# Nanobody Recognition of a Helix-and-Strand Surface

The target is an unannotated protein from Actinomycetota. The surface the binder covers is built from helices, a short strand and a nearby loop. Acidic side chains line part of the helical face, while small and greasy ones fill the ground between helix and strand. The binder is a nanobody, a single antibody domain that reaches its target mainly through three loops, CDR1, CDR2 and CDR3. Both chains are numbered sequentially from their first residue.

Target sequence: MPGWRPLFVTDDEGTAGTLGDVASLRLFARAREIAGTGAADVPGATVDEVVAEAVRRFGPDFAELLASCRIWLNGEAVSGSTAVTDKDEVAVLPPVSGGCR

Starting binder sequence: EVQLVESGGGLVRAGGSLRLSCAASLRISDFGGGFFGWFRQDPGKEREFVAAIIISSDATSYPDSVKGRFTISKDNARNAVYLQMNNLKPEDTAVYYCAVLHLNLETNTYNGYWGQGTQVTVSS

Here is the predicted structure of the unmutated complex.
Amino acid sequence: MPGWRPLFVTDDEGTAGTLGDVASLRLFARAREIAGTGAADVPGATVDEVVAEAVRRFGPDFAELLASCRIWLNGEAVSGSTAVTDKDEVAVLPPVSGGCR
Amino acid sequence: EVQLVESGGGLVRAGGSLRLSCAASLRISDFGGGFFGWFRQDPGKEREFVAAIIISSDATSYPDSVKGRFTISKDNARNAVYLQMNNLKPEDTAVYYCAVLHLNLETNTYNGYWGQGTQVTVSS
């Protein structure tokens, strides 16, 4: 099956562990602090899948932070079902509130 | 706004099975995308990710600690998400929480909603 790499999902899901199936995740500010990194390669075929895998990897504190973070795909606002490839960058940007920290 | 209510918890012996349910106040198809997750927490500890299911594709993800034992699923007709837990171990004892996260196109943020939790206790 072209483009399909089943590692740990049931049937037809494209997933992590291959060169062609991960998106570039960029993490800023508090998201970077919670994740312990400013960048990661994260498997997923859509924005929702990439974000869900980030939650799996980085934990529920990351999930709670998402409610206040803007999500960008290659610098643009998109729906969660938007397709993602290994040439795409998903950015997670917490708000810049008046009080840093 | 969106309310999530978990049920199906209880006391079970090690090796046993339980099925948790999470009822949503909106139709799952009306969420417009996003994902549901299950999380768990013992008192005084951090919450732990347990499972996620993508609303649009039914793709699933699990941490290694539960992979092969737990299965998340959804039933759009019943507006419910399930967690089938098999081969339960004492370390699975926790309060289990359902959550839904969806990307709001107007704000470009993920809105998150959490349930109140259901207790699962696994005795040896």

Every structure and every binding outcome described here is computed; none has been measured.

In the starting model, CDR1 and CDR2 lie along the target helix that carries D48, E49, V51, A52 and E53. CDR3 reaches across A63 and L66 to the strand residues C69, R70 and I71, then to the loop at V78, S79 and G80. Framework residues add an edge: the binder's F39 and F49 meet V55, and its R47 forms a salt bridge with E64.

## CDR3 across the strand and loop

The first step pairs two CDR3 mutations, L101M and Y110I. Where they are made together, this binder's affinity is predicted to slip. In the starting design, L101 rests against the target's A63, while Y110 hydrogen-bonds to D48, touches V51, L66 and I71, and pairs through its backbone with L66 and A67. The model places neither new side chain reliably, so the contacts cannot explain the loss or divide it between the two. The starting design remains the running best.

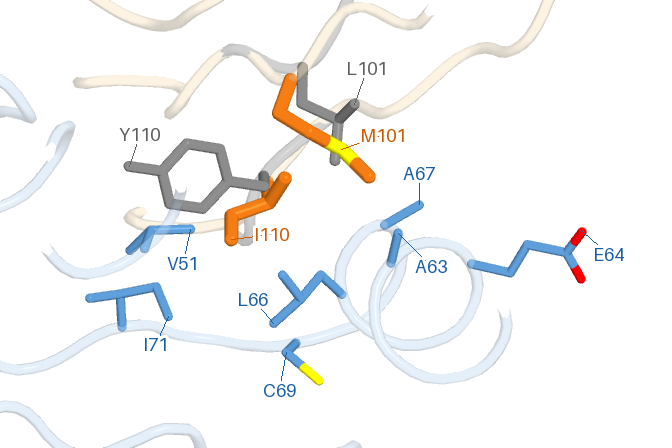
Close-up of L101M and Y110I, with the old side chains in gray, the new ones in orange and target residues including A63, L66 and I71 in blue. These views use one predicted model apiece and draw its polar contacts as dashes; a bond that most other predictions lack is treated as absent in the text.

The next step is L103Y, also in CDR3. With this mutation, the binder is predicted to grip the target worse. L103 sits against I71, S79 and G80; Y103 keeps those neighbors, adds V78 and hydrogen-bonds to its backbone. Yet the binder's N108 loses its packing against I71. The new contacts look favorable, so they do not account for the result; the larger, more polar side chain may simply suit this spot less well. L103 stays.

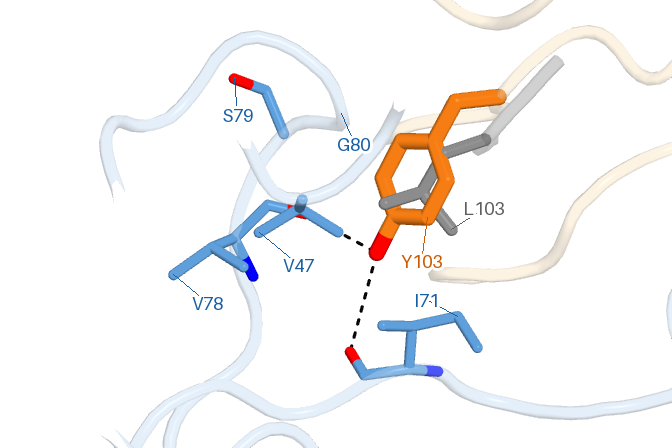
Close-up of L103Y beside target residues I71, V78, S79 and G80.

## CDR1 beside D48

G33L places a larger side chain in CDR1. As a result, affinity toward the target is predicted to be neither gained nor lost. Both G33 and L33 make only marginal contact with D48, which probably explains why the added bulk matters little. Elsewhere, N108 trades its packing against I71 for a side-chain hydrogen bond to the backbone of V78. The running best keeps G33.

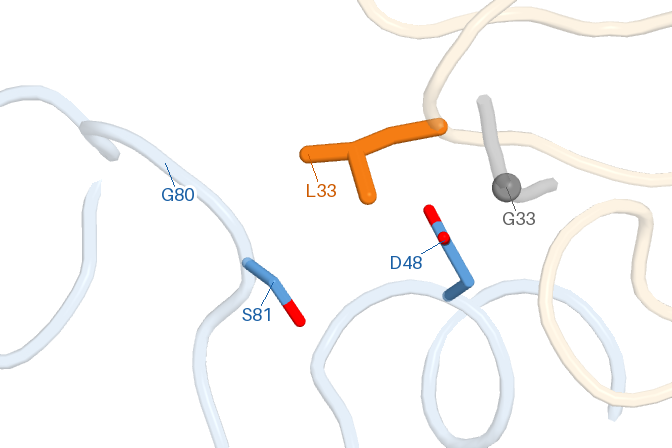
Close-up of G33L near target residues D48, G80 and S81.

One residue along is G34I. Where this mutation is made, predicted affinity slips by a large margin. The backbone of G34 hydrogen-bonds to D48 in the running best, whereas the model cannot settle I34 into a dependable position. A plausible reading is that a bulky side chain is poorly accommodated here. G34 is retained.

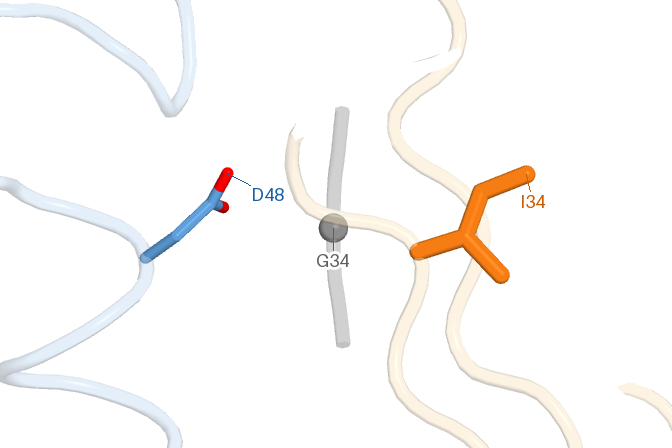
Close-up of G34I next to target residue D48.

## CDR3 and CDR2 along the helix

Y110M returns to the middle of the surface, this time with L101 unchanged. With this mutation, the binder is predicted to grip the target better. M110 gives up tyrosine's hydrogen bond to D48 and its contact with V51, but still covers L66 and I71, and its backbone now pairs with C69. N108 and T109 also lose contacts with the strand. The contact changes alone would not forecast a gain; one possibility is that methionine's nonpolar side chain suits the greasy L66 and I71. M110 is carried forward.

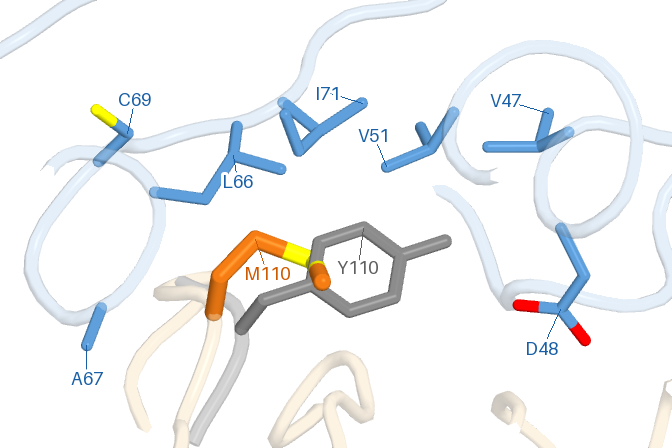
Close-up of Y110M among target residues including D48, L66, C69 and I71.

In CDR2, A59Y replaces a small side chain with a large aromatic one. As a result, affinity toward the target is predicted to be gained. A59 touches the target's F8; Y59 instead lies against E49 and E53 and hydrogen-bonds to E53. Nearby, the binder's S61 gains hydrogen bonds to E53 and R56. Tyrosine's mix of broad surface and polar hydroxyl probably suits these acidic residues. Y59 joins M110 in the running best.

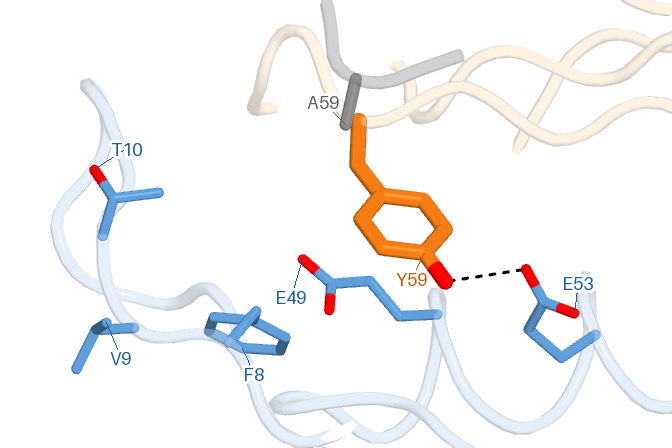
Close-up of A59Y near target residues F8, E49 and E53.

G112A adds a methyl group in CDR3. Where it is made, this binder's affinity is predicted to be preserved. G112 just grazes A67, while A112 rests against it more fully, and T109 gains contact with C69. Such a small nonpolar addition may be easily tolerated without contributing much. The running best keeps G112.

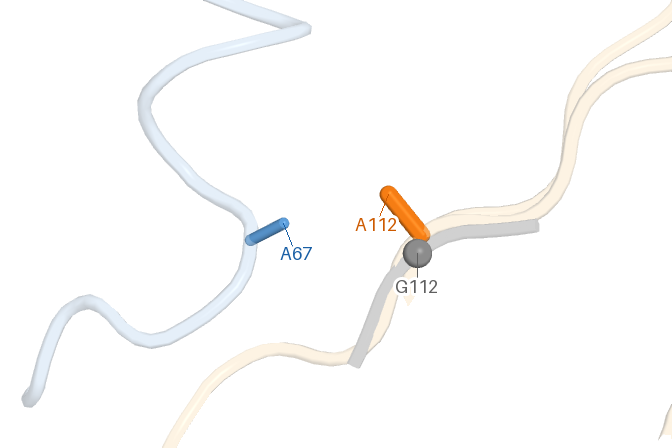
Close-up of G112A beside target residue A67.

Y59S tests position 59 again. With this mutation, the binder is predicted to grip the target worse. Y59 covers E49 and E53 and hydrogen-bonds to E53; S59 offers only a hydrogen bond to E49, and S61 loses its hydrogen bonds to E53 and R56. Serine can still be polar here, but it probably lacks the surface to replace tyrosine. Y59 stays.

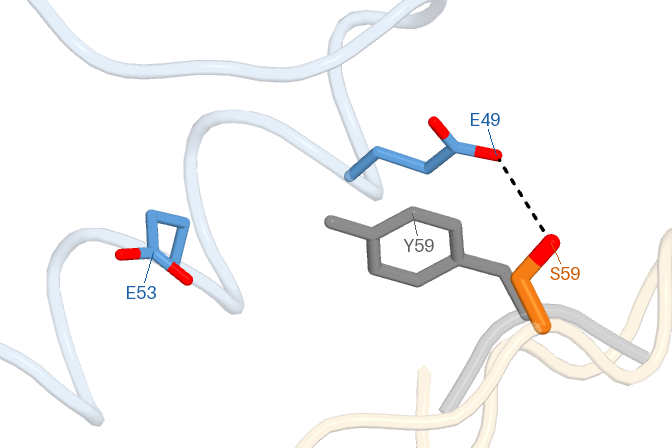
Close-up of Y59S near target residues E49 and E53.

## The greasy patch and the acidic helix

L101D puts a negative charge in CDR3. As a result, much affinity toward the target is predicted to be lost. In the running best, L101 lies against L66; the model gives no trustworthy placement for D101. A charged side chain is likely a poor match for nonpolar L66. L101 is kept.

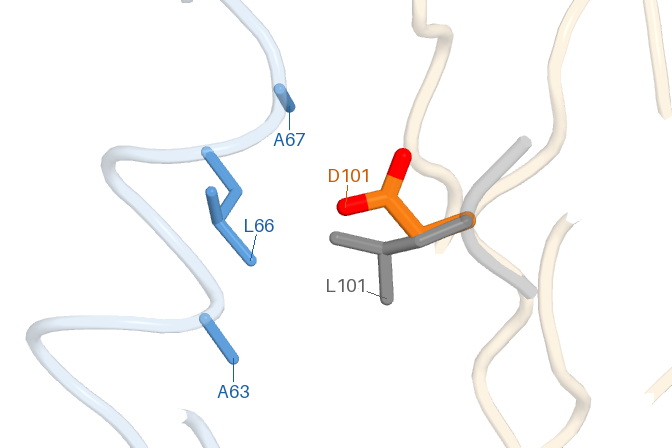
Close-up of L101D, laid onto the earlier design's pose, near target residues A63, L66 and A67.

S61H enlarges a CDR2 side chain. Where it is made, predicted affinity slips heavily. S61 hydrogen-bonds to E53 and R56. H61 keeps the bond to E53 and spreads over A52, E53 and R56, but loses the bond to R56, while neighboring Y59 loses both its hydrogen bond to E53 and its packing there. The larger histidine may be crowding Y59 away from a shared partner. S61 remains.

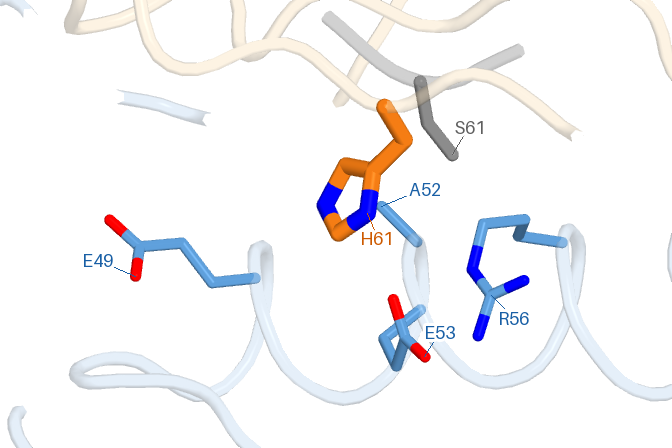
Close-up of S61H near target residues E49, A52, E53 and R56.

Y59W swaps one large aromatic for another. With this mutation, the binder is predicted to grip the target worse. W59 still covers E49 and E53, but Y59's hydrogen bond to E53 disappears, as does S61's to R56. Aromatic surface alone therefore seems insufficient; the missing hydroxyl is a likely factor. Y59 stays in the running best.

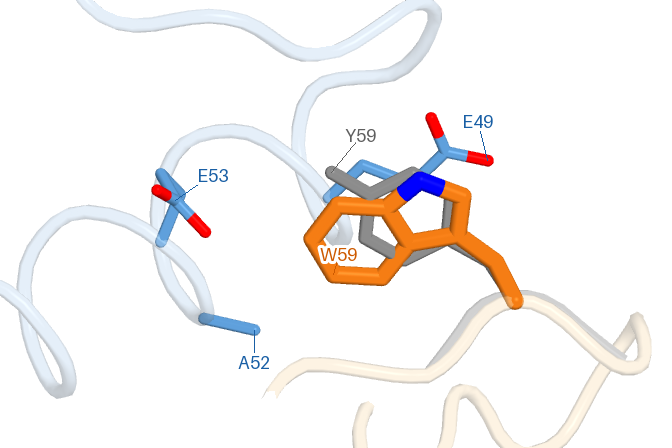
Close-up of Y59W near target residues E49, A52 and E53.

L101T offers a smaller, more polar side chain in place of leucine. As a result, affinity toward the target is predicted to be lost by a wide margin. L101's contact with L66 has no reliably modelled counterpart in T101. Threonine probably supplies too little nonpolar surface for this patch. L101 is retained.

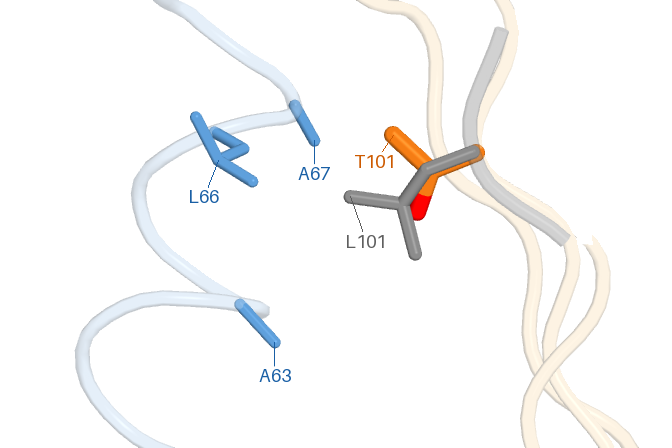
Close-up of L101T near target residues A63, L66 and A67.

G34Y brings an aromatic side chain to CDR1. Where it is made, predicted affinity slips steeply. The backbone hydrogen bond from G34 to D48 vanishes, leaving Y34 in only glancing contact, and F35 loses its hold on V51. I54, S57 and L101 gain contacts with A52, E49 and A67 respectively, but these evidently do not compensate in the prediction. Bulk at position 34 again appears unwelcome. G34 stays.

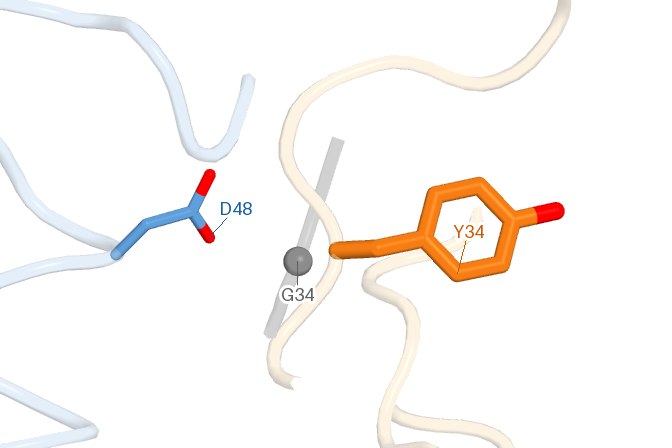
Close-up of G34Y next to target residue D48.

## The CDR3 tip and the CDR2 edge

L105P and N108G are made together in CDR3. With both mutations, the binder is predicted to grip the target better. P105 keeps L105's contact with S79. N108 lies against A77, whereas G108 pairs through its backbone with I71; T109 loses contact with S68. The new backbone pairing may help, but the two changes are never separated, so neither can claim the gain. P105 and G108 join Y59 and M110 in the running best.

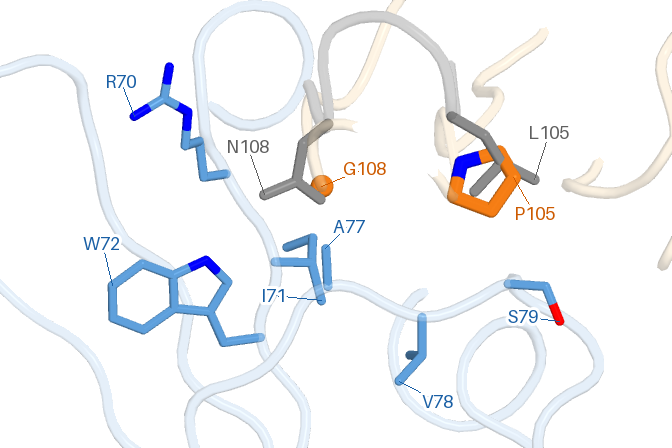
Close-up of L105P and N108G near target residues including I71, A77 and S79.

I54N makes a nonpolar CDR2 side chain polar. As a result, affinity toward the target is predicted to be severely reduced. I54 rests against D48 and E49; N54 retains only D48. The loss of nonpolar surface is a likely contributor, even beside acidic residues. I54 stays.

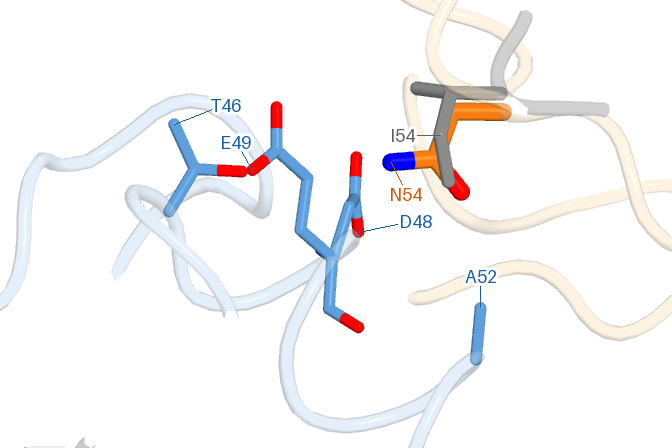
Close-up of I54N near target residues D48, E49 and A52.

S61N revisits the CDR2 edge with a modest increase in size. Where it is made, this binder's affinity is predicted to be preserved. S61's hydrogen bond to R56 gives way to packing there; N61 keeps a hydrogen bond to E53 and adds one to the backbone of A52. These exchanges may roughly balance. The running best keeps S61.

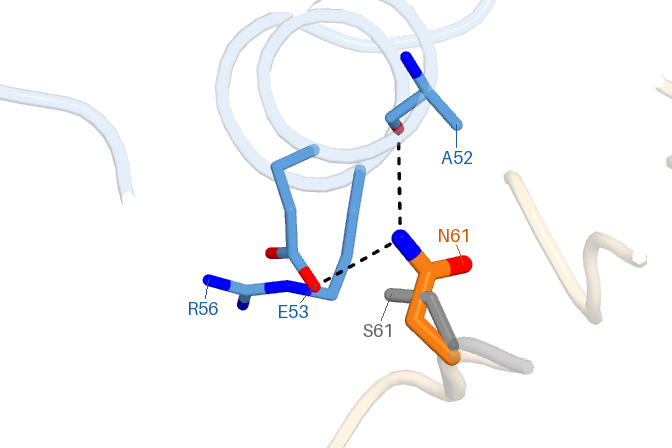
Close-up of S61N near target residues A52, E53 and R56, with the old binder laid onto the new pose.

The overall best is therefore the design carrying A59Y, L105P, N108G and Y110M, predicted to bind far better than the start.

Final binder sequence: EVQLVESGGGLVRAGGSLRLSCAASLRISDFGGGFFGWFRQDPGKEREFVAAIIISSDYTSYPDSVKGRFTISKDNARNAVYLQMNNLKPEDTAVYYCAVLHLNPETGTMNGYWGQGTQVTVSS

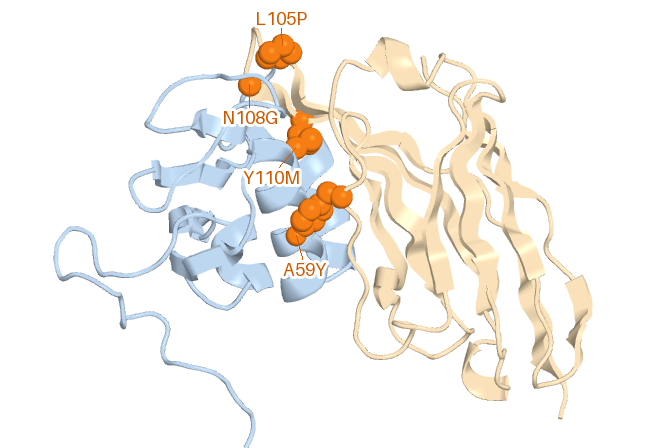
The whole final complex, with the target pale blue, the binder pale orange and the side chains that differ from the start shown as orange spheres.

## What this target wants from a binder

The predictions favor a nonpolar side chain at binder position 101, facing L66: aspartate and threonine both fare far worse, while methionine was tried only alongside another change. At 110, methionine is favored over tyrosine against L66 and I71; isoleucine remains unresolved for the same reason. Leucine is preferred to tyrosine at 103.

Along the acidic helix, tyrosine at 59 is favored for combining aromatic surface with a hydrogen bond to E53, since alanine, serine and tryptophan all rank lower. Position 61 suits a small polar residue, serine or asparagine, rather than histidine. Position 54 favors isoleucine over asparagine, and 34 favors glycine, whose backbone meets D48, over bulky replacements. Positions 33 and 112 appear more forgiving of the changes tried.

Proline at 105 and glycine at 108 are favored only as a pair. F35, F39, R47, F49 and W114 also hold the modelled interface, with R47 forming salt bridges to D61 and E64, but no substitutions test them. The predictions advise against polar or charged replacements at the greasy contacts, bulk at 34, and crowding around E53.